# An antibody Fv on the helices and strands of a NIPSNAP protein

The binder covered a mixed surface on its target, a NIPSNAP domain-containing protein from Bacillales. Helices and neighboring strands presented aromatic and aliphatic side chains, interspersed with charged ones. The antibody's light chain (LC) lay against the helices and part of the sheet, while its heavy chain (HC) met a strand near the target's C-terminus.

Target sequence: MIYRRKMYRVSPRIIDDFNLHFNQTLLPTQLKYGSRLVGRWMTTHADGEVEVFAIWEYDSFEEYERIEANVRGDEAHVKRVQDWYGKWGGRENLKEHFYHIDQDFIDTTVT

Starting design: VH: QVQLVQSGAEVKKPGASVKVSCKASGYTFTSHAINWMRQAPGQGLEWMGWIYFHGGHMTYADKFQGRVTFTLDTSISTAYMELSRLRSDDTAVYYCARLRNFSIDNSAYWGQGTLVTVSS VL: DVVMTQSPLSLPVTLGQPASISCRSSQSLFTDNLADPIHWYLQKPGQSPQLLIYLEFFRASGVPDRFSGSGSGTDFTLKISRVEAEDVGVYYCMQAVTIPLTFGQGTKLEIK

Predicted complex (target, then binder):
């Protein structure tokens, strides 16, 4: 059992559409290939920047890699993601709204 | 400040083993994986695998499976890489590193490297 | 294994001029993220590698803004807007999509 933490720091202008994109596009495909979402949360900081983070659960690192390979190979999914980038004027314009992106694999302390 | 300090250069004969140490400081040693890489003279970088704290979870690159062992001594914040059945093409600088920043720190930290020379 | 192919392998540049290094992956590095998990390192003469760019286009801490990264699918680029003497060394791209983690062959940047 392993856990993956994903973290974003984003502009308030994109957060509503980013959350919609996650719920309608990203999450369904992850679930289709066997990912398990523990949760996804956000908080708004005093400067107006929005922090988003998620925790995913996998049986093993090998399973995580297998799932991600299936997601990469899903051409319809890749096209939907690329279409979302296009709605924001492409990845070059979109990256101005993503101040920080990070991920790591973390340990549970719960037995 | 994060530092990784490696053991000194070694000269080995073919068929021997070598054990390289990597002492970490400036962070909670058990909170991050240690990666091992090597670089043959005049060549590029090659990933050998990584090891976690807590139970010594590790992954070895297939090329090194069966010859390499990663271990940790958390009491002295030190990681070890042991490579057995050495061949002349194992001559390289070996690096430990804390790759990929999983925190607010967007830096990677590498040890200074350990030259291992395998000569017949 | 994902093969990372850099071009050029040798890059002589006049001080103050721009430089561009490309890196091509043998497989898609696509993830659900905006940014693909490709990283750029500089290994200065006699030193360990140091991170310049992570996740395709984010600058590592302390890296000057004359360094930038970009990419599309399997083709990725590191750009230096104005080369300075301290930029001499070997540049490596690295993919972190799947194990084994793999590096490009390196691009040696020299001042001519």
């Amino acid at each position: 059992m392993i856990y993956r933490r994903k973290m974003y720091r984003v502009s308030p202008r994109i957060i509503d559409d980013f959350n919609l994109h996650f719920n309608q596009t990203l999450l369904p495909t992850q679930l289709k290939y066997g990912s398990r979402l523990v949760g996804r949360w956000m908080t708004t900081h005093a400067d107006g920047e929005v922090e988003v983070f998620a925790i995913w659960e996998y049986d093993s690192f090998e399973e995580y890699e297998r799932i991600e390979a299936n997601v990469r190979g899903d051409e319809a999914h890749v096209k939907r993601v690329q279409d979302w980038y296009g709605k924001w004027g492409g990845r070059e314009n979109l990256k101005e709204h993503f101040y920080h992106i990070d991920q790591d694999f973390i340990d549970t302390t719960v037995t | 400040q994060v530092q990784l300090v490696q053991s000194g250069a070694e000269v080995k004969k073919p068929g021997a083993s070598v054990k390289v140490s990597c002492k970490a400081s400036g962070y909670t040693f058990t909170s991050h994986a240690i990666n091992w890489m090597r670089q043959a003279p005049g060549q590029g970088l090659e990933w050998m695998g990584w090891i976690y704290f807590h139970g010594g979870h590790m992954t070895y690159a297939d090329k090194f499976q069966g010859r390499v062992t990663f271990t940790l001594d958390t009491s002295i914040s030190t990681a070890y890489m042991e490579l057995s059945r050495l061949r002349s093409d194992d001559t390289a600088v070996y690096y430990c590193a804390r790759l990929r920043n999983f925190s607010i720190d967007n830096s990677a930290y590498w040890g200074q490297g350990t030259l291992v020379t395998v000569s017949s | 294994d994902v093969v990372m192919t850099q071009s050029p392998l040798s890059l002589p540049v006049t001080l103050g001029q721009p430089a561009s290094i490309s890196c091509r992956s043998s497989q898609s590095l696509f993830t659900d993220n905006l940014a693909d998990p490709i990283h750029w390192y500089l290994q200065k003469p006699g030193q360990s590698p140091q991170l310049l760019i992570y996740l395709e286009f984010f600058r590592a801490s302390g890296v000057p803004d004359r360094f930038s990264g970009s990419g599309s699918g399997t083709d990725f680029t590191l750009k230096i807007s104005r080369v300075e003497a301290e930029d001499v060394g070997v540049y490596y791209c690295m993919q972190a999509v799947t194990i084994p983690l793999t590096f490009g062959q390196g691009t040696k940047l020299e001042i001519k």

All structures and binding effects here came from computation rather than measurement. Binder residues carry HC or LC, and unprefixed residues belong to the target. Numbering runs sequentially along each chain, without an antibody scheme.

## The first LC loop and its surroundings

The first variant combined HC Arg100Tyr with LC Asp32Met and was predicted to bind worse than the starting design, which was kept. LC Asp32, in CDR-L1, had rested against Leu26 and hydrogen-bonded to Gln30 and His77. Methionine gave up those bonds and lay among Val71, Arg72, His77, Val78 and Val81. In CDR-H3, HC Tyr100 bonded to the Ile101 backbone where arginine had lacked a steady partner, but HC Ser103 lost its backbone bond to Asp102. Losing the aspartate's polar contacts was a plausible cause, though neither substitution was tested alone.

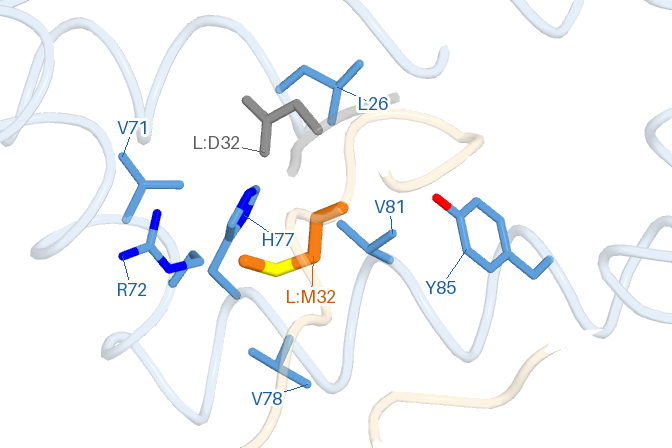
LC Asp32Met, with the old side chain gray, the new one orange, and target residues including Leu26, Arg72 and His77 blue. Each close-up shows one of several predicted models, with close polar atoms joined by dashes; the text goes by what most predictions agree on, which may be fewer bonds.

HC Ala33Phe with LC Asn33Asp ranked higher and became the best design so far. In CDR-H1, phenylalanine reached Phe61, whereas alanine had made no steady contact. LC Asp33 preserved the asparagine's hydrogen bonds to Tyr8 and, through the backbone, Tyr85. It also turned the hydrogen bond with Lys6 into a salt bridge and settled against Tyr8 and Ile101. Charge pairing, aromatic packing or both could have supplied the gain.

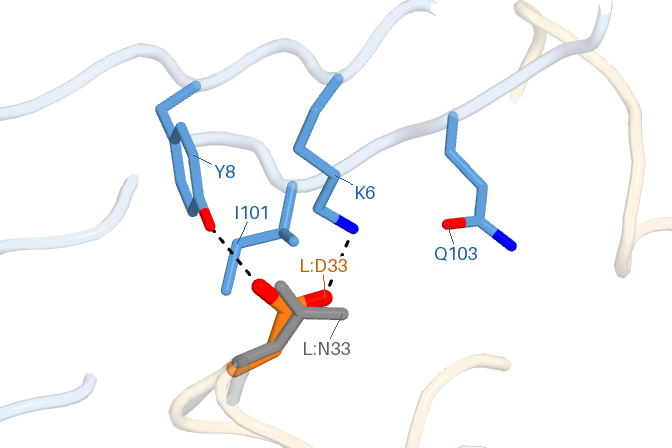
LC Asn33Asp beside target Lys6, Tyr8, Ile101 and Gln103.

## Around Phe61 and Phe105

LC Pro100Arg, in CDR-L3, was expected to enhance affinity and was carried forward. Proline had made no lasting contact, and arginine only grazed Glu65, so direct contact explained little. Elsewhere, HC Phe33 gained packing against Phe105 and LC Ile99 against Phe61, while LC Asp36 lost a salt bridge to Arg91. Replacing the rigid proline may have let the loop settle differently.

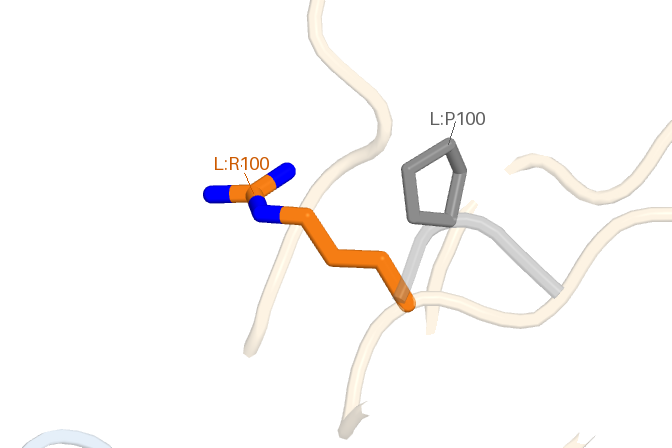
LC Pro100Arg, with no target residue near enough to be drawn.

Pairing HC Phe33Ile with HC Asn101Ser left the ranking about the same, and neither was retained. Isoleucine lost the ring's contacts with Phe61 and Phe105. Serine packed against Gln103 and bonded to its backbone, where asparagine had only brushed that residue. The effects may have cancelled, or both may have been small.

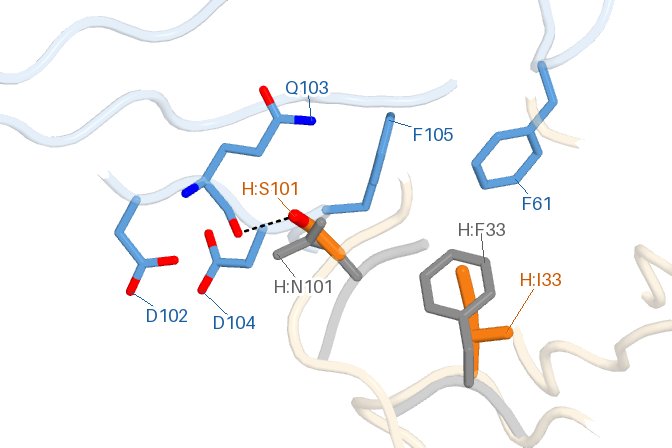
HC Asn101Ser and HC Phe33Ile with target Phe61 and the stretch from Asp102 to Phe105.

The variant carrying LC Asp36Tyr and LC Ile99Leu outperformed the best design so far in silico and replaced it. LC Asp36 had by then been only marginally in touch with Arg91, whereas tyrosine packed against it, as aromatic rings often do with arginine. Leucine reproduced isoleucine's contacts with Phe61, Tyr64 and Glu65. Elsewhere, HC Tyr52 met Phe105, LC Phe58 met Tyr99 and LC Glu56 formed a salt bridge with Lys95, although HC His54 lost a hydrogen bond to Asp107. The benefit may have been spread across the interface and could not be assigned to either substitution.

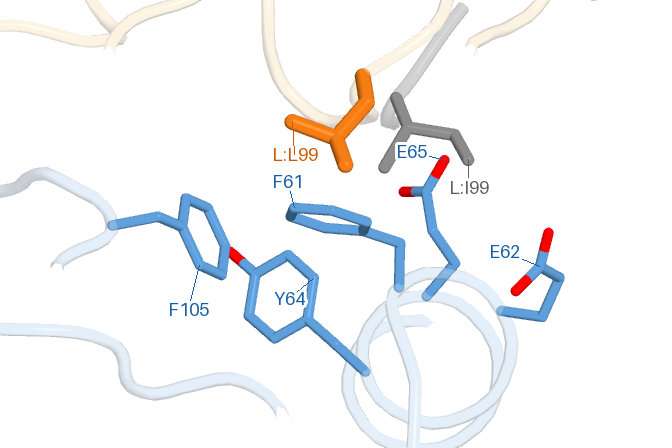
LC Ile99Leu among target Phe61, Glu62, Tyr64, Glu65 and Phe105.

HC Ser31Asn together with HC Phe33Ile was predicted to bind about equally well and was set aside. Asparagine lost serine's hydrogen bond to Asp107, and isoleucine merely skimmed Phe61 and Phe105. New contacts may have compensated, including HC Asn101 against Asp104 and a hydrogen bond from HC Asn106 to His100.

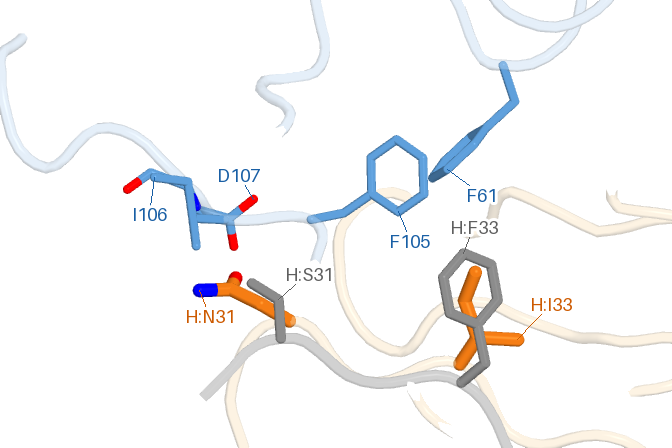
HC Phe33Ile and HC Ser31Asn near target Phe61, Phe105, Ile106 and Asp107.

## The hydrophobic patches under each chain

LC Leu34Phe with LC Leu55Phe made no appreciable difference to predicted binding, so both leucines stayed. LC Leu34 had occupied a patch formed by Tyr85, Arg91, Leu94, Lys95 and Phe98, and the larger ring added Ile101. In CDR-L2, LC Phe55 extended beyond Ile101 to Asp102 and Gln103. However, LC Asp33 lost its hold on Tyr8 and Tyr85 while gaining a salt bridge to Arg4, suggesting that extra bulk rearranged contacts without net benefit.

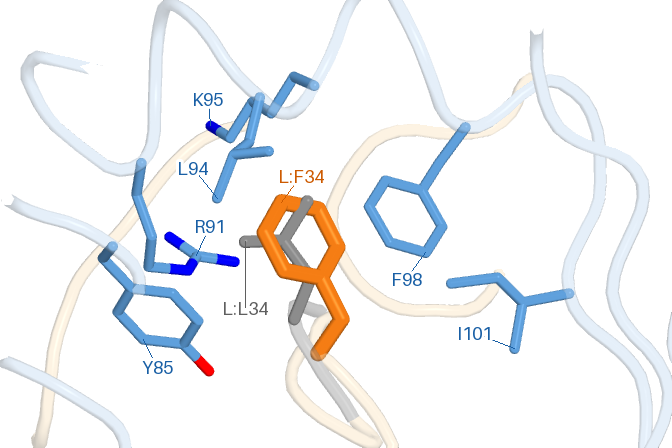
LC Leu34Phe amid target Tyr85, Arg91, Leu94, Lys95, Phe98 and Ile101.

On its own, HC Phe33Met ranked level with the best design so far and was not adopted. Methionine lay against Phe61 and Phe105 as phenylalanine had. A flexible hydrophobic side chain apparently served as well as an aromatic one.

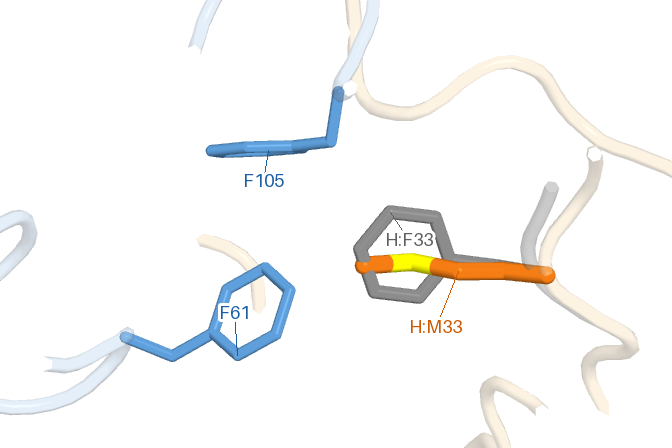
HC Phe33Met next to target Phe61 and Phe105.

With HC His54Ser and LC Leu34Pro, expected affinity hardly moved, and the design stayed as it was. In CDR-H2, serine replaced histidine's packing against Asp107 with a hydrogen bond. Proline kept Tyr85, Phe98 and the backbone bond to Arg91 and added Ile101, but it no longer packed against Arg91, Leu94 or Lys95.

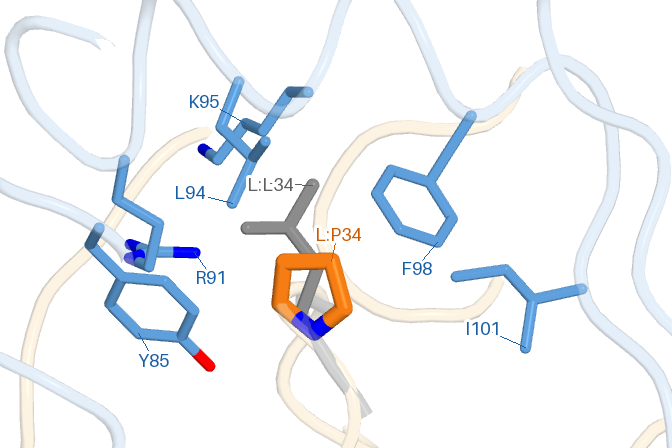
LC Leu34Pro with target residues including Tyr85, Arg91, Phe98 and Ile101.

LC Leu34Val alone performed comparably in silico and was not kept. The shorter side chain lost Lys95 but retained leucine's other partners. Every residue tried here preserved the backbone bond to Arg91 and packing against Tyr85 and Phe98, which may explain why size mattered so little.

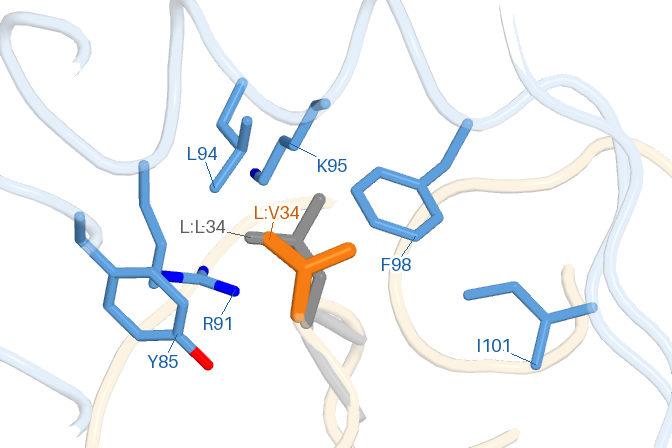
LC Leu34Val with target residues including Tyr85, Leu94, Lys95 and Phe98.

## Along the strand from Tyr99 toward Asp107

LC Phe58Val was predicted neither to boost nor to diminish binding, and phenylalanine remained. Its ring had reached from CDR-L2 across Tyr99, His100 and Ile101. Valine held none of them steadily, and LC Leu55 also lost Ile101. The contacts did not explain why this loss was tolerated.

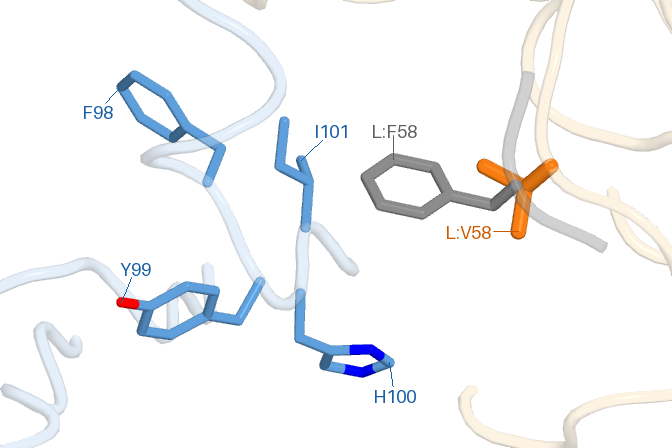
LC Phe58Val opposite target Phe98, Tyr99, His100 and Ile101.

HC Ser103Tyr plus HC Asp105Tyr ranked about the same and went no further. Serine had lightly touched Asp102, Gln103 and Asp104, while HC Asp105 had no steady partner. Neither tyrosine engaged the target, so the added aromatic surface in CDR-H3 seemingly went unused.

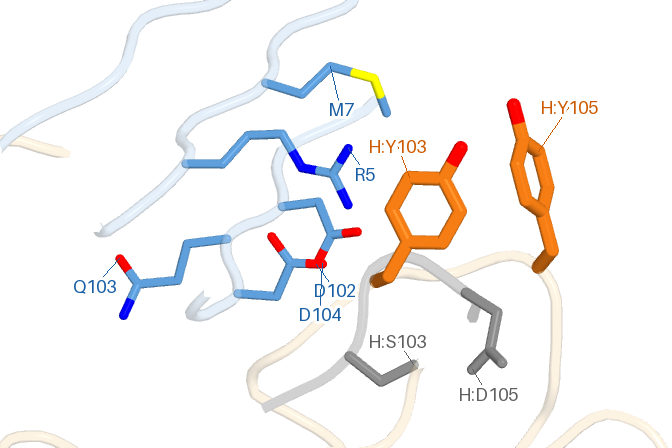
HC Ser103Tyr and HC Asp105Tyr with target Arg5, Met7, Asp102, Gln103 and Asp104.

Combining HC Phe102Leu and LC Tyr36Arg left predicted affinity essentially unchanged, and neither was carried forward. Leucine packed against Asp104, which phenylalanine had only grazed. Arginine replaced tyrosine's packing with a positive charge close to Arg91, and the salt bridge from LC Glu56 to Lys95 disappeared. Like charges normally repel, but no net penalty emerged in this pairing.

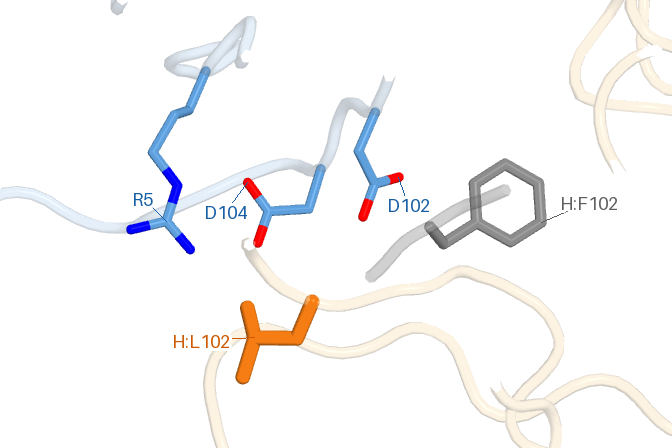
HC Phe102Leu near target Arg5, Asp102 and Asp104, with the old binder laid onto the new pose.

HC Arg100Tyr with LC Thr98Gln roughly matched the best design so far in silico and did not displace it. Arginine had by now formed a salt bridge with Asp102, which tyrosine exchanged for hydrogen bonds to Asp102 and the Ile101 backbone. Glutamine, like threonine, only brushed Glu65 and Arg72. This tolerance of HC Tyr100 pointed toward LC Asp32Met as the first variant's liability, although the background and accompanying substitution differed.

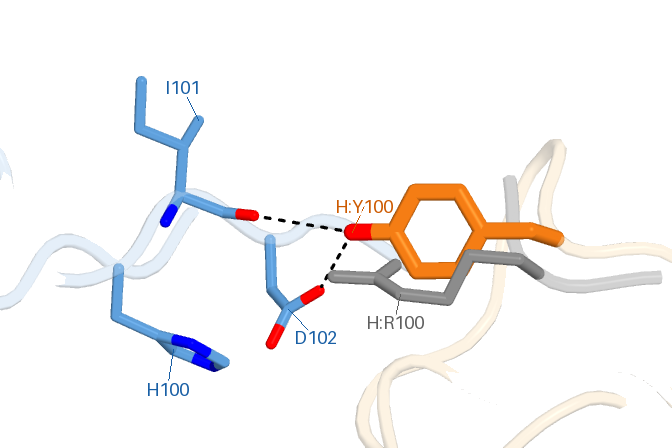
HC Arg100Tyr beside target His100, Ile101 and Asp102.

HC Ser31Tyr was predicted to bind much as before, so serine stayed. Tyrosine gave up the hydrogen bond to Asp107 for a glancing contact. Together with the earlier asparagine variant, this suggested that the bond contributed little.

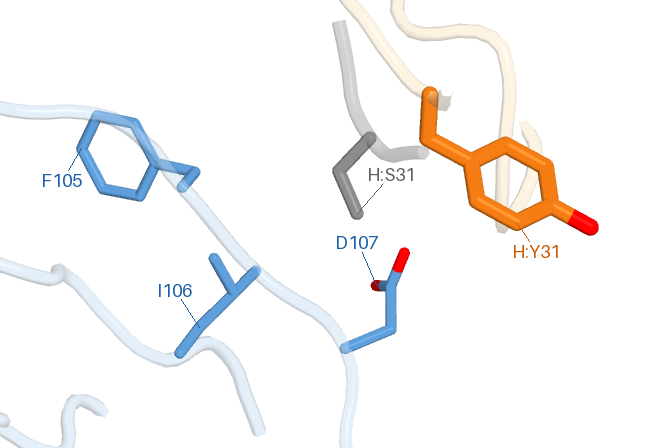
HC Ser31Tyr near target Phe105, Ile106 and Asp107.

## The interface as a whole

The best design overall carried HC Ala33Phe, LC Asn33Asp, LC Asp36Tyr, LC Ile99Leu and LC Pro100Arg. It was predicted to bind far better than the start, and its interface was modelled with confidence.

Final design: VH: QVQLVQSGAEVKKPGASVKVSCKASGYTFTSHFINWMRQAPGQGLEWMGWIYFHGGHMTYADKFQGRVTFTLDTSISTAYMELSRLRSDDTAVYYCARLRNFSIDNSAYWGQGTLVTVSS VL: DVVMTQSPLSLPVTLGQPASISCRSSQSLFTDDLAYPIHWYLQKPGQSPQLLIYLEFFRASGVPDRFSGSGSGTDFTLKISRVEAEDVGVYYCMQAVTLRLTFGQGTKLEIK

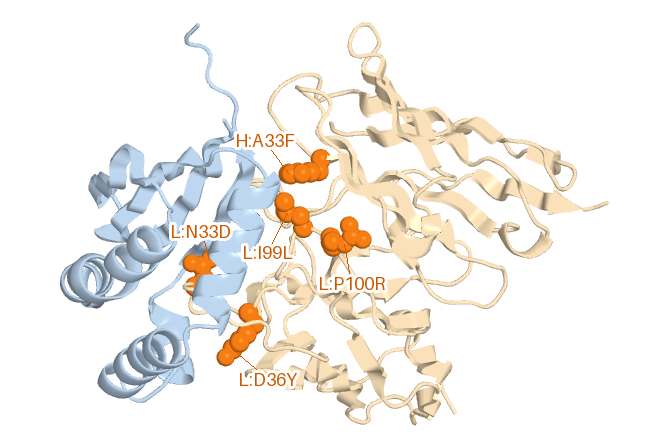
The whole final complex, with the target pale blue, the binder pale orange and side chains that differ from the start as orange spheres.

The predictions favored a CDR-L1 that matched both the polar and the hydrophobic parts of this surface. It placed LC Asp32 at Gln30 and His77, LC Asp33 at Lys6 and Tyr8, and a nonpolar residue at LC position 34 against Tyr85 and Phe98. LC Phe30 covered Val78 and Val81 but was never varied. Around Phe61, the favored design used phenylalanine at HC position 33, where methionine did as well, and leucine at LC position 99. Arginine in place of proline at LC position 100 was the only gain traced to a single substitution, while LC Tyr36 against Arg91 arrived as part of a pair.

The main change to avoid, by inference, was trading the hydrogen bonds of LC Asp32 for hydrophobic packing. Larger aromatic residues at LC position 34 or along the strand leading to Asp107 brought no predicted advantage, even when they touched more of the target.